Designing a nanobody against the polyketide-8 synthase acyl carrier protein of Pseudonocardiaceae

Target sequence: MNALVAERSDEIKQLVCRVLEVDAEQVSETDLFIDDLEADSMKMIELLAHLEIEFDVEIDEDELARLVNLRGVYEVLSAALDA

Starting nanobody, numbered sequentially along the chain: QVQLQESGGGLVQAGGSLRLSCAASGTISSIRVSGWYRQAPGKEREFVAAIDIERITLYADSVKGRFTISRDNAKNTVYLQMNSLKPEDTAVYYCAVIVIYGPYFDSEDYWGQGTQVTVSS

A model of the two together, with the target as the first chain:
Amino acid sequence: MNALVAERSDEIKQLVCRVLEVDAEQVSETDLFIDDLEADSMKMIELLAHLEIEFDVEIDEDELARLVNLRGVYEVLSAALDA
Amino acid sequence: QVQLQESGGGLVQAGGSLRLSCAASGTISSIRVSGWYRQAPGKEREFVAAIDIERITLYADSVKGRFTISRDNAKNTVYLQMNSLKPEDTAVYYCAVIVIYGPYFDSEDYWGQGTQVTVSS
């Protein structure tokens, strides 16, 4: 995990959950945003936009498929920041 | 703040087409995501389609292959081309946009007032 992502991991969790309108206290790293947490599909595109702006990165469309749970968010961000 | 003006709804026979438009005005430079939802009487509002600044599109399964979302950034207008319409597509269609103000996941959603689409059999 990239050091910046690890340092801000709790903050990232809280912000992701706010965007997706889910309760952070009931979210594991592996709960699926859409299937398990009933997140809105438009909110997934919103989340991508927030992550790119917050971390000043461009996330490859091929990586979008990994933005399905919180672990995926950490992994995709780490890969984008390490590149 | 952002103002949304929807147009293009109406009555159409099954198999027909309509093109919905949603023109945005105001402080529009930060609009990052635009999309359409719909709500039929007695049903919950459901997602139809969304577009990120001309890069990614998503569609509900029920409309894939029939509906196309697009965006004209010069006019700050998002479109929904609806082909092969079915009576089941009858609903009020709502435009929505998401403005992202900057870091810290600071954003705001704006919604249109809706436009009626009625598909007769």

All structures and outcomes here are computed predictions, and none has been measured.

Round 1 tests Val33Leu + Gly102Arg + Ser107Ile, which ranks far worse than the starting design. In the starting binder, CDR1 Val33 rests against target Met42 and Ile45, while in CDR3 Gly102 grazes target Ile53 and Ser107 hydrogen-bonds to target Glu46. All three replacements are larger, and isoleucine has no hydroxyl to keep that bond. The variant cannot be placed reliably on the target, so crowding is only a guess.

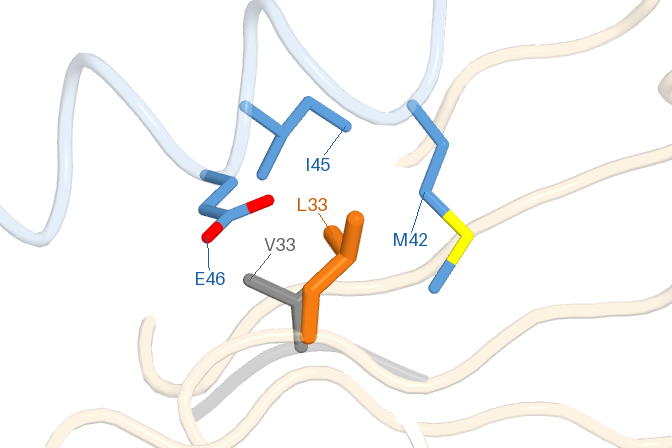
Val33Leu near target Met42, Ile45 and Glu46, with the variant laid onto the earlier pose, the old side chain gray, the new one orange and target residues blue. In every panel, a dashed line is a polar contact in that particular model; some don't hold up in repeat predictions, and the text doesn't count them.

Round 2, Arg32Met + Asp106Pro, is inferior to the starting design by the score. Binder Arg32 in CDR1 lies against target Ile53, and Asp106 in CDR3 only brushes target His50. The mutations remove two charges and restrict the CDR3 backbone, but no dependable binding geometry emerges to show which matters.

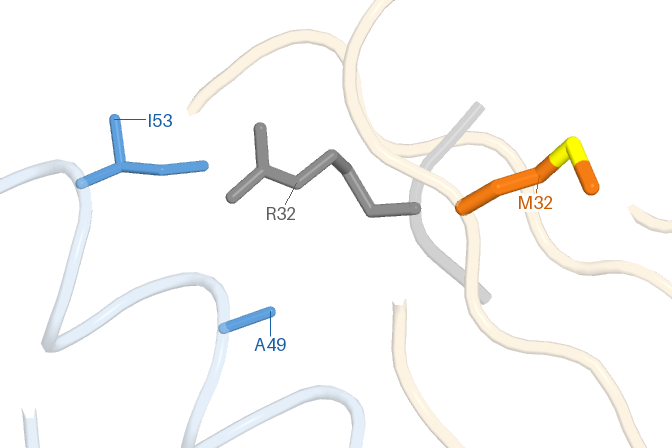
Arg32Met with target Ala49 and Ile53.

Round 3 makes Ser107Thr alone, and it ranks worse than the starting design. Threonine keeps the hydroxyl that serine offers to target Glu46, yet the model of the complex becomes uncertain. This CDR3 position may have little tolerance for a branched side chain.

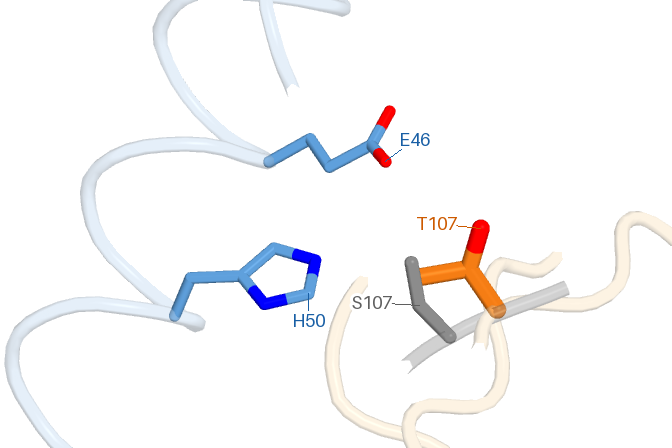
Ser107Thr with target Glu46 and His50.

In round 4, Asp52Tyr + Pro103Gly ranks better than the starting design. Binder Asp52 in CDR2 touched target Ile45 but sat near the like charge of target Glu52. Tyrosine removes that repulsion, hydrogen-bonds to the glutamate and spreads its ring over target Ile45, Leu48 and Ala49. In CDR3, Pro103 hardly reached target Ile53 and Glu54, whereas the more flexible glycine makes a backbone hydrogen bond to that Glu54.

Elsewhere, binder Arg55 reaches target Glu58 and the backbone of Ile59, and binder Phe105 reaches target Glu11. Binder Leu58 leaves target Ser41, and the salt bridge from binder Asp109 to target Lys43 is lost. Either mutation could account for the gain, and both are carried forward.

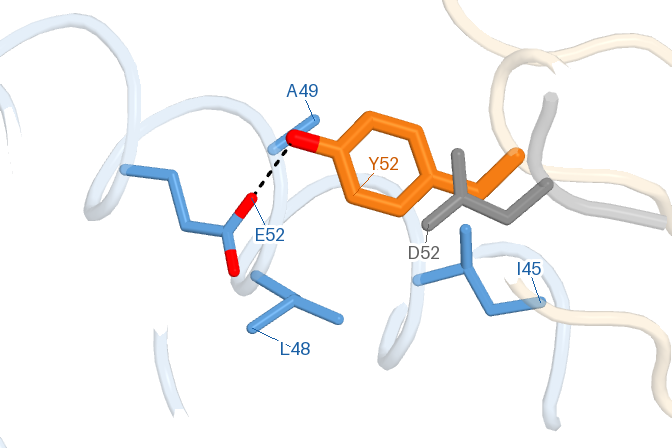
Asp52Tyr with target Ile45, Leu48, Ala49 and Glu52.

Round 5 adds Glu54Arg + Leu58Gly + Tyr104Asn and is superior by the score to the best design so far. Binder position 54 in CDR2 has no consistent contact before or after, although a positive charge may suit this acidic target. Nearby, binder Leu58 lay against target Ile45, and glycine only skims it and Ser41. CDR3 position 104 keeps its backbone hydrogen bond to target Glu54, which evidently needs no aromatic ring.

Binder Phe47 and Ala50 pick up packing against target Asp40 and Met42, respectively, while binder Arg55 leaves target Glu58 and Ser107 loses its bond to target Glu46. The contacts single out no cause, and all three mutations stay.

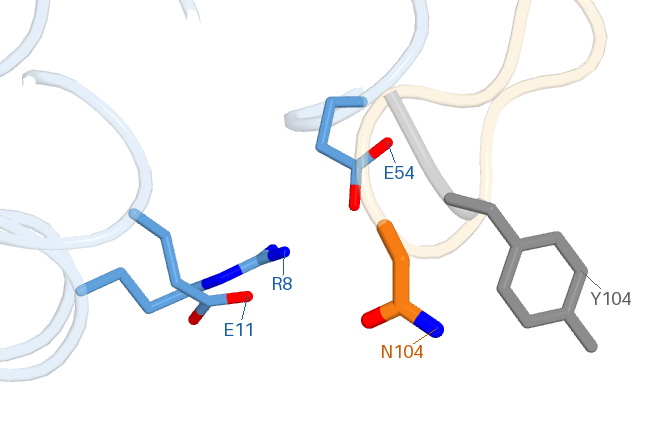
Tyr104Asn with target Arg8, Glu11 and Glu54.

Round 6 tries Gly103Lys + Phe105Tyr in CDR3, and the pair ranks worse than the best design so far. Lysine lies against target Glu54 and forms a salt bridge with target Asp56, but gives up glycine's backbone hydrogen bond. Binder Phe105 packed among target Glu11, Leu15, His50, Glu54 and Phe55, with backbone bonds to Arg18 and Glu54. Tyrosine adds a hydrogen bond to Glu11 but loses Phe55 and the backbone bond to Glu54. The new polar contacts apparently do not repay these losses.

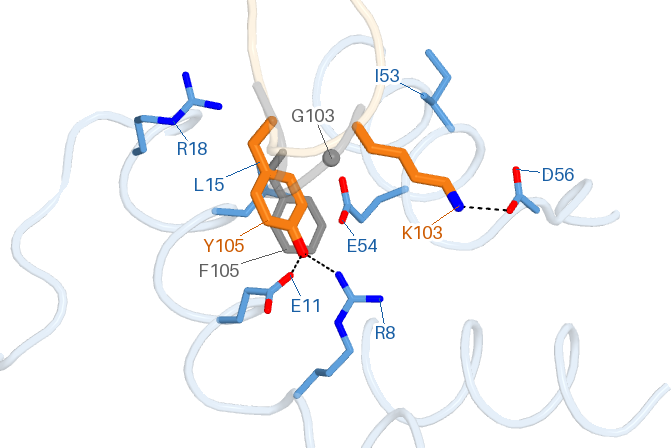
Phe105Tyr and Gly103Lys with target Arg8, Glu11, Leu15, Arg18, Ile53, Glu54 and Asp56.

Round 7, Gly102Val + Phe105Ala + Ser107Ile, is far inferior by the score. Binder Val102 gains packing on target Ile53, but Ala105 keeps only the backbone bond to target Arg18. Binder Ser107, which hydrogen-bonds to target Arg18 and His50 in the best design so far, becomes an isoleucine with only glancing contacts. Binder Asn104 also loses its bond to target Glu54. CDR3 seems to lose much of its hold, though the mutations cannot be judged separately.

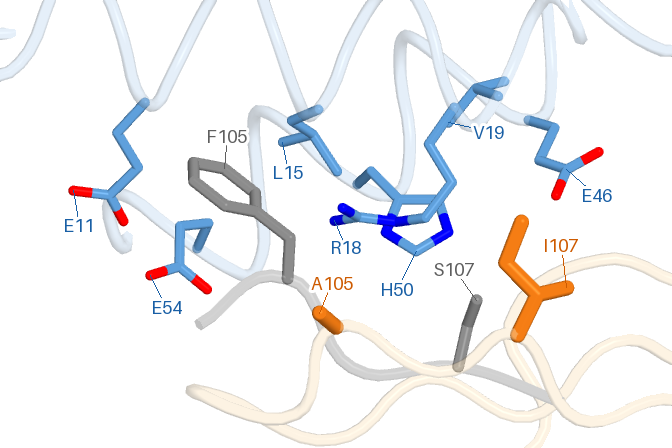
Phe105Ala and Ser107Ile with target Glu11, Leu15, Arg18, Val19, Glu46, His50 and Glu54.

Ser107Pro, in round 8, ranks far worse than the best design so far. Proline touches target His50 but replaces neither of serine's hydrogen bonds. Binder Phe105 comes away from His50, and binder Phe47 and Ala50 lose target Asp40 and Met42, although binder Arg54 now meets target Glu52. Taken with the threonine result, this suggests that the position needs a small, unbranched, polar residue.

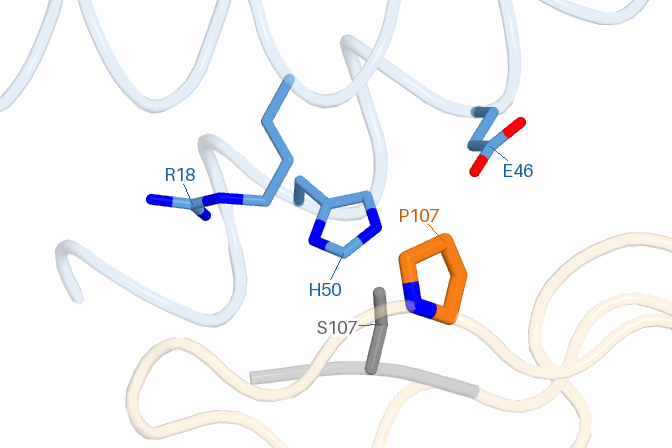
Ser107Pro with target Arg18, Glu46 and His50.

Round 9 makes Tyr52Trp, which is far inferior by the score. Tryptophan covers the same target residues, Ile45, Leu48, Ala49 and Glu52, but makes no hydrogen bond to the glutamate. Binder Ser107 also loses its bond to target His50. The missing hydroxyl probably matters, and the larger ring may disturb the fit beyond CDR2.

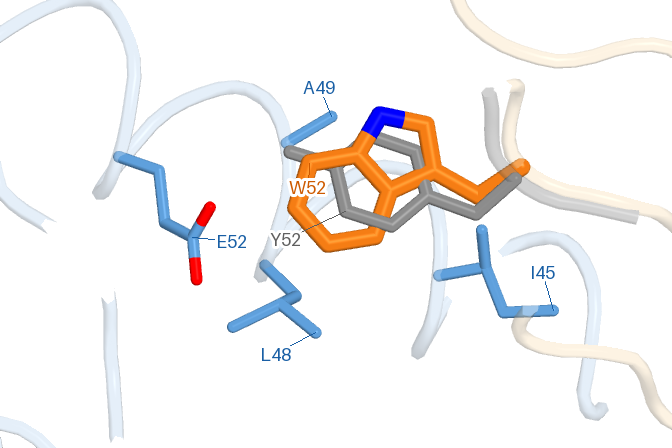
Tyr52Trp with target Ile45, Leu48, Ala49 and Glu52.

In round 10, Arg32Lys ranks about level with the best design so far and is not kept. Both residues lie against target Ile53, so a long aliphatic stem with a positive tip seems to serve in either form.

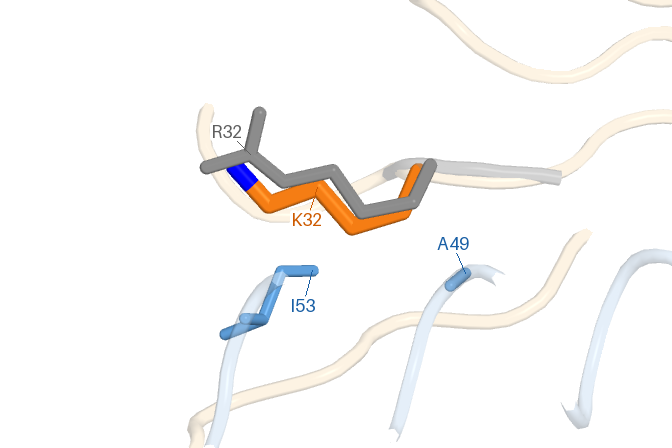
Arg32Lys with target Ala49 and Ile53.

Round 11 tests Ile98Val, with essentially no change by the score. In CDR3, the shorter valine stays against target Glu46 but no longer reaches Met42. That contact appears dispensable, perhaps because other binder residues also surround the methionine. Isoleucine remains.

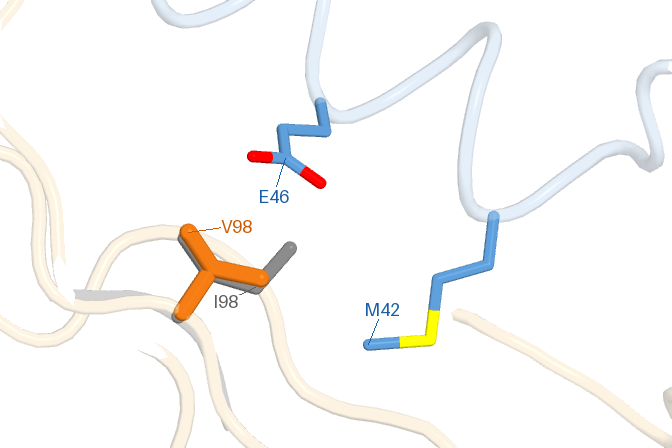
Ile98Val with target Met42 and Glu46.

Arg54Asp, in round 12, ranks about the same as the best design so far. Neither side chain holds a lasting contact with the target, and binder Ile31 takes over from Arg32 against target Ile53. Since reversing the charge makes so little difference, charge at this position is a weak explanation for round 5. Arginine stays.

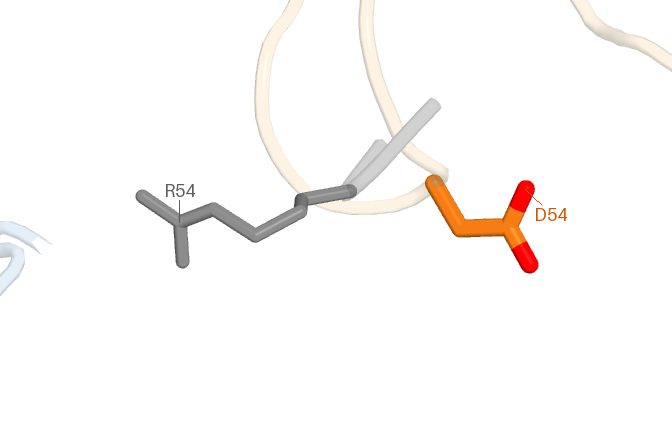
Arg54Asp, with the old binder laid onto the new pose and no target residue close enough to draw.

Round 13 tries Tyr52Met, and the result is inferior by the score. Methionine keeps the nonpolar contacts with target Ile45, Leu48 and Ala49 but loses both the packing and the hydrogen bond with target Glu52. As with tryptophan, covering the hydrophobic patch seems insufficient without a bond to the acid beside it.

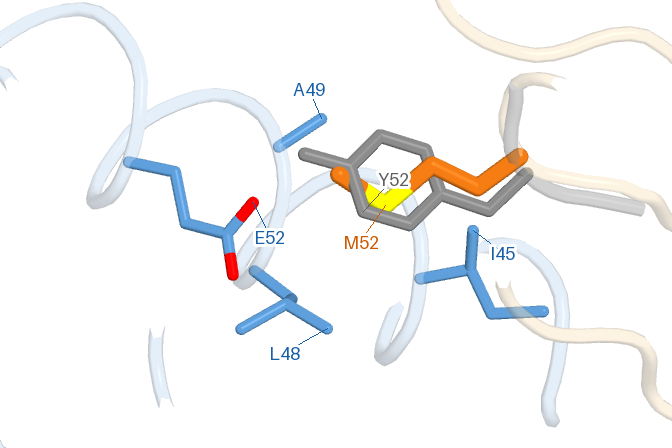
Tyr52Met with target Ile45, Leu48, Ala49 and Glu52.

With Phe105Ile in round 14, the binder ranks far worse than the best design so far. Isoleucine touches only target Leu15 and Arg18, and the position's backbone hydrogen bonds disappear. So do those from binder Gly103 and Asn104 to target Glu54, and the bond from Ser107 to target His50. Binder Ile56 gains target Leu48 and Ser107 regains target Glu46, without making up the loss. The flat phenyl ring probably seats the whole loop in a way that a branched aliphatic residue cannot.

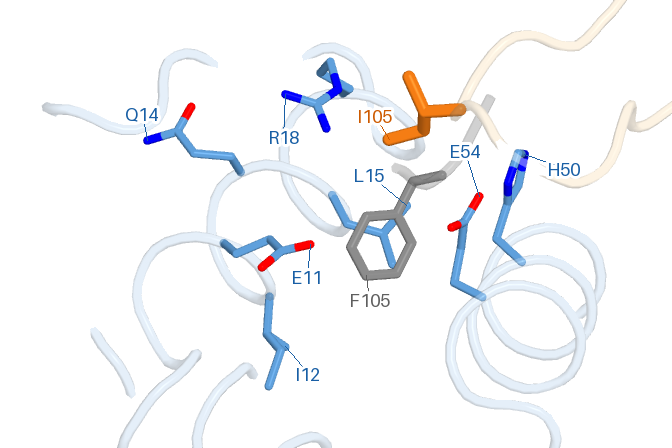
Phe105Ile with target Glu11, Ile12, Gln14, Leu15, Arg18, His50 and Glu54.

Round 15, Asp109Tyr, is roughly equal by the score to the best design so far. In CDR3, an acid close to target Glu46 gives way to a ring that packs against it and hydrogen-bonds to it, and binder Ser107 bonds to it as well. These contacts look favorable and do not explain the unchanged rank. The mutation is set aside.

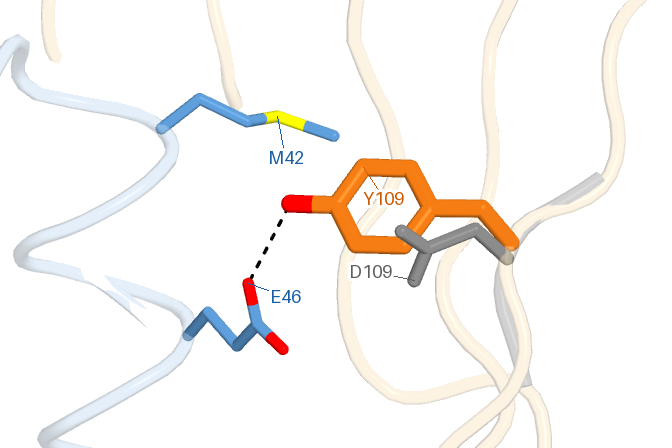
Asp109Tyr with target Met42 and Glu46.

Round 16 makes Arg55Gly, which ranks better and becomes the best design so far. This CDR2 position has no persistent contact with the target as either residue, so direct contacts do not explain the gain. Glycine may let the loop turn more easily, but that is conjecture.

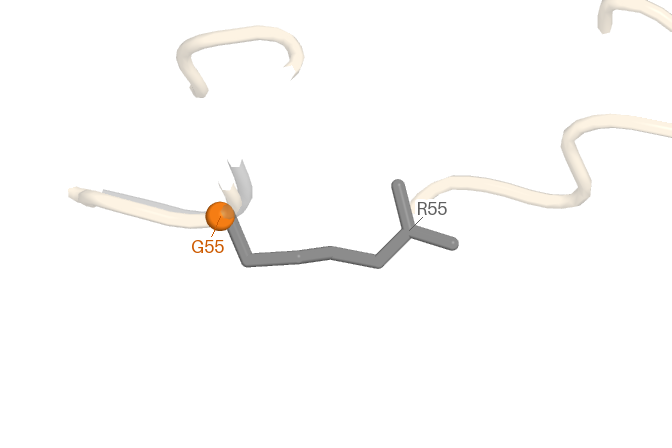
Arg55Gly, with no target residue close enough to draw.

Round 17 combines Arg32Lys + Ile98Val + Glu108Tyr and is inferior by the score to the design carrying Gly55. Binder Lys32 stays on target Ile53, Val98 loses target Met42, and CDR3 position 108 has no regular contact before or after. Binder Phe105 trades target His50 for Arg8, and Ser107 gains a bond to target Glu46. The first two mutations were neutral singly on the previous design, but the loss could come from their combination as well as from Glu108Tyr.

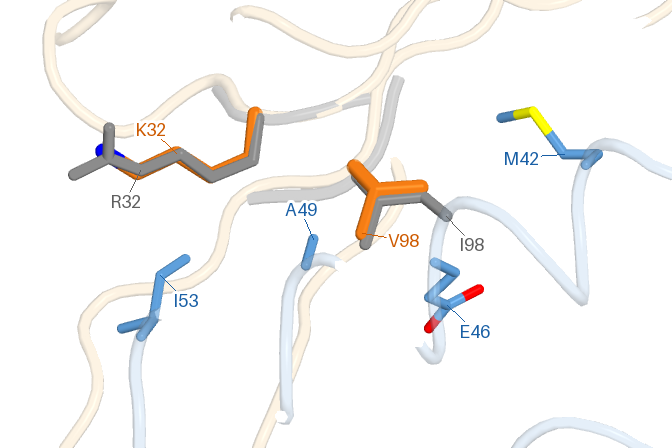
Ile98Val and Arg32Lys with target Met42, Glu46, Ala49 and Ile53.

In round 18, Arg32Lys + Asp106Glu ranks about the same as the best design so far and is not adopted. Lysine again rests on target Ile53, and glutamate, like aspartate, only grazes target His50. Both mutations preserve charge and contacts.

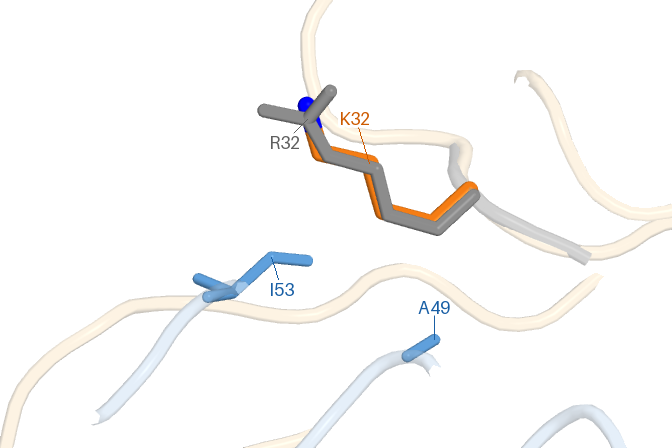
Arg32Lys with target Ala49 and Ile53.

The best design overall is the one from round 16. It carries Asp52Tyr + Glu54Arg + Arg55Gly + Leu58Gly + Pro103Gly + Tyr104Asn, ranks far better than the start and has a confidently predicted interface.

Final sequence: QVQLQESGGGLVQAGGSLRLSCAASGTISSIRVSGWYRQAPGKEREFVAAIYIRGITGYADSVKGRFTISRDNAKNTVYLQMNSLKPEDTAVYYCAVIVIYGGNFDSEDYWGQGTQVTVSS

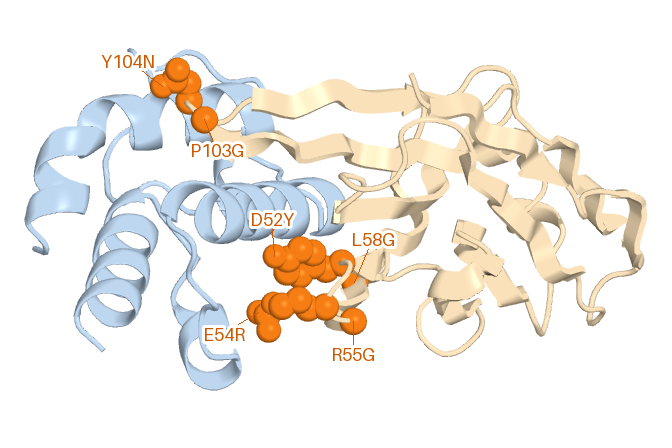
The whole final complex, with the target pale blue, the binder pale orange and the side chains that differ from the start as orange spheres.

The predictions favor a binder that covers the target's helical surface from Met42 to Ile53 with mostly nonpolar side chains. Binder Val33, Tyr37, Phe47, Ala50 and Ile98 surround target Met42, with Tyr37 also hydrogen-bonding to target Asp40, while binder Ile100 covers target Ala49, His50 and Ile53. Of these, only Ile98 is varied on its own, and valine serves about as well. At binder position 52 the preference is for tyrosine, which both covers target Ile45, Leu48 and Ala49 and hydrogen-bonds to target Glu52.

In CDR3, the predictions favor phenylalanine at 105, set against target Leu15, His50 and Phe55, and a small serine at 107 to bond with His50. The backbone from 103 to 105 should stay able to hydrogen-bond to target Glu54 and, at 105, Arg18. Glycine is preferred to arginine at binder position 55, and position 32 accepts arginine or lysine. Binder Arg54 forms salt bridges with target Glu52 and Glu58 in the final model, but their value is uncertain because aspartate ranked similarly on the preceding design.

The changes to avoid, by these predictions, are tryptophan or methionine at binder position 52, isoleucine at 105, and threonine or proline at 107. Added polar contacts alone do not assure a better rank, especially when they come at the expense of CDR3's backbone hydrogen bonds.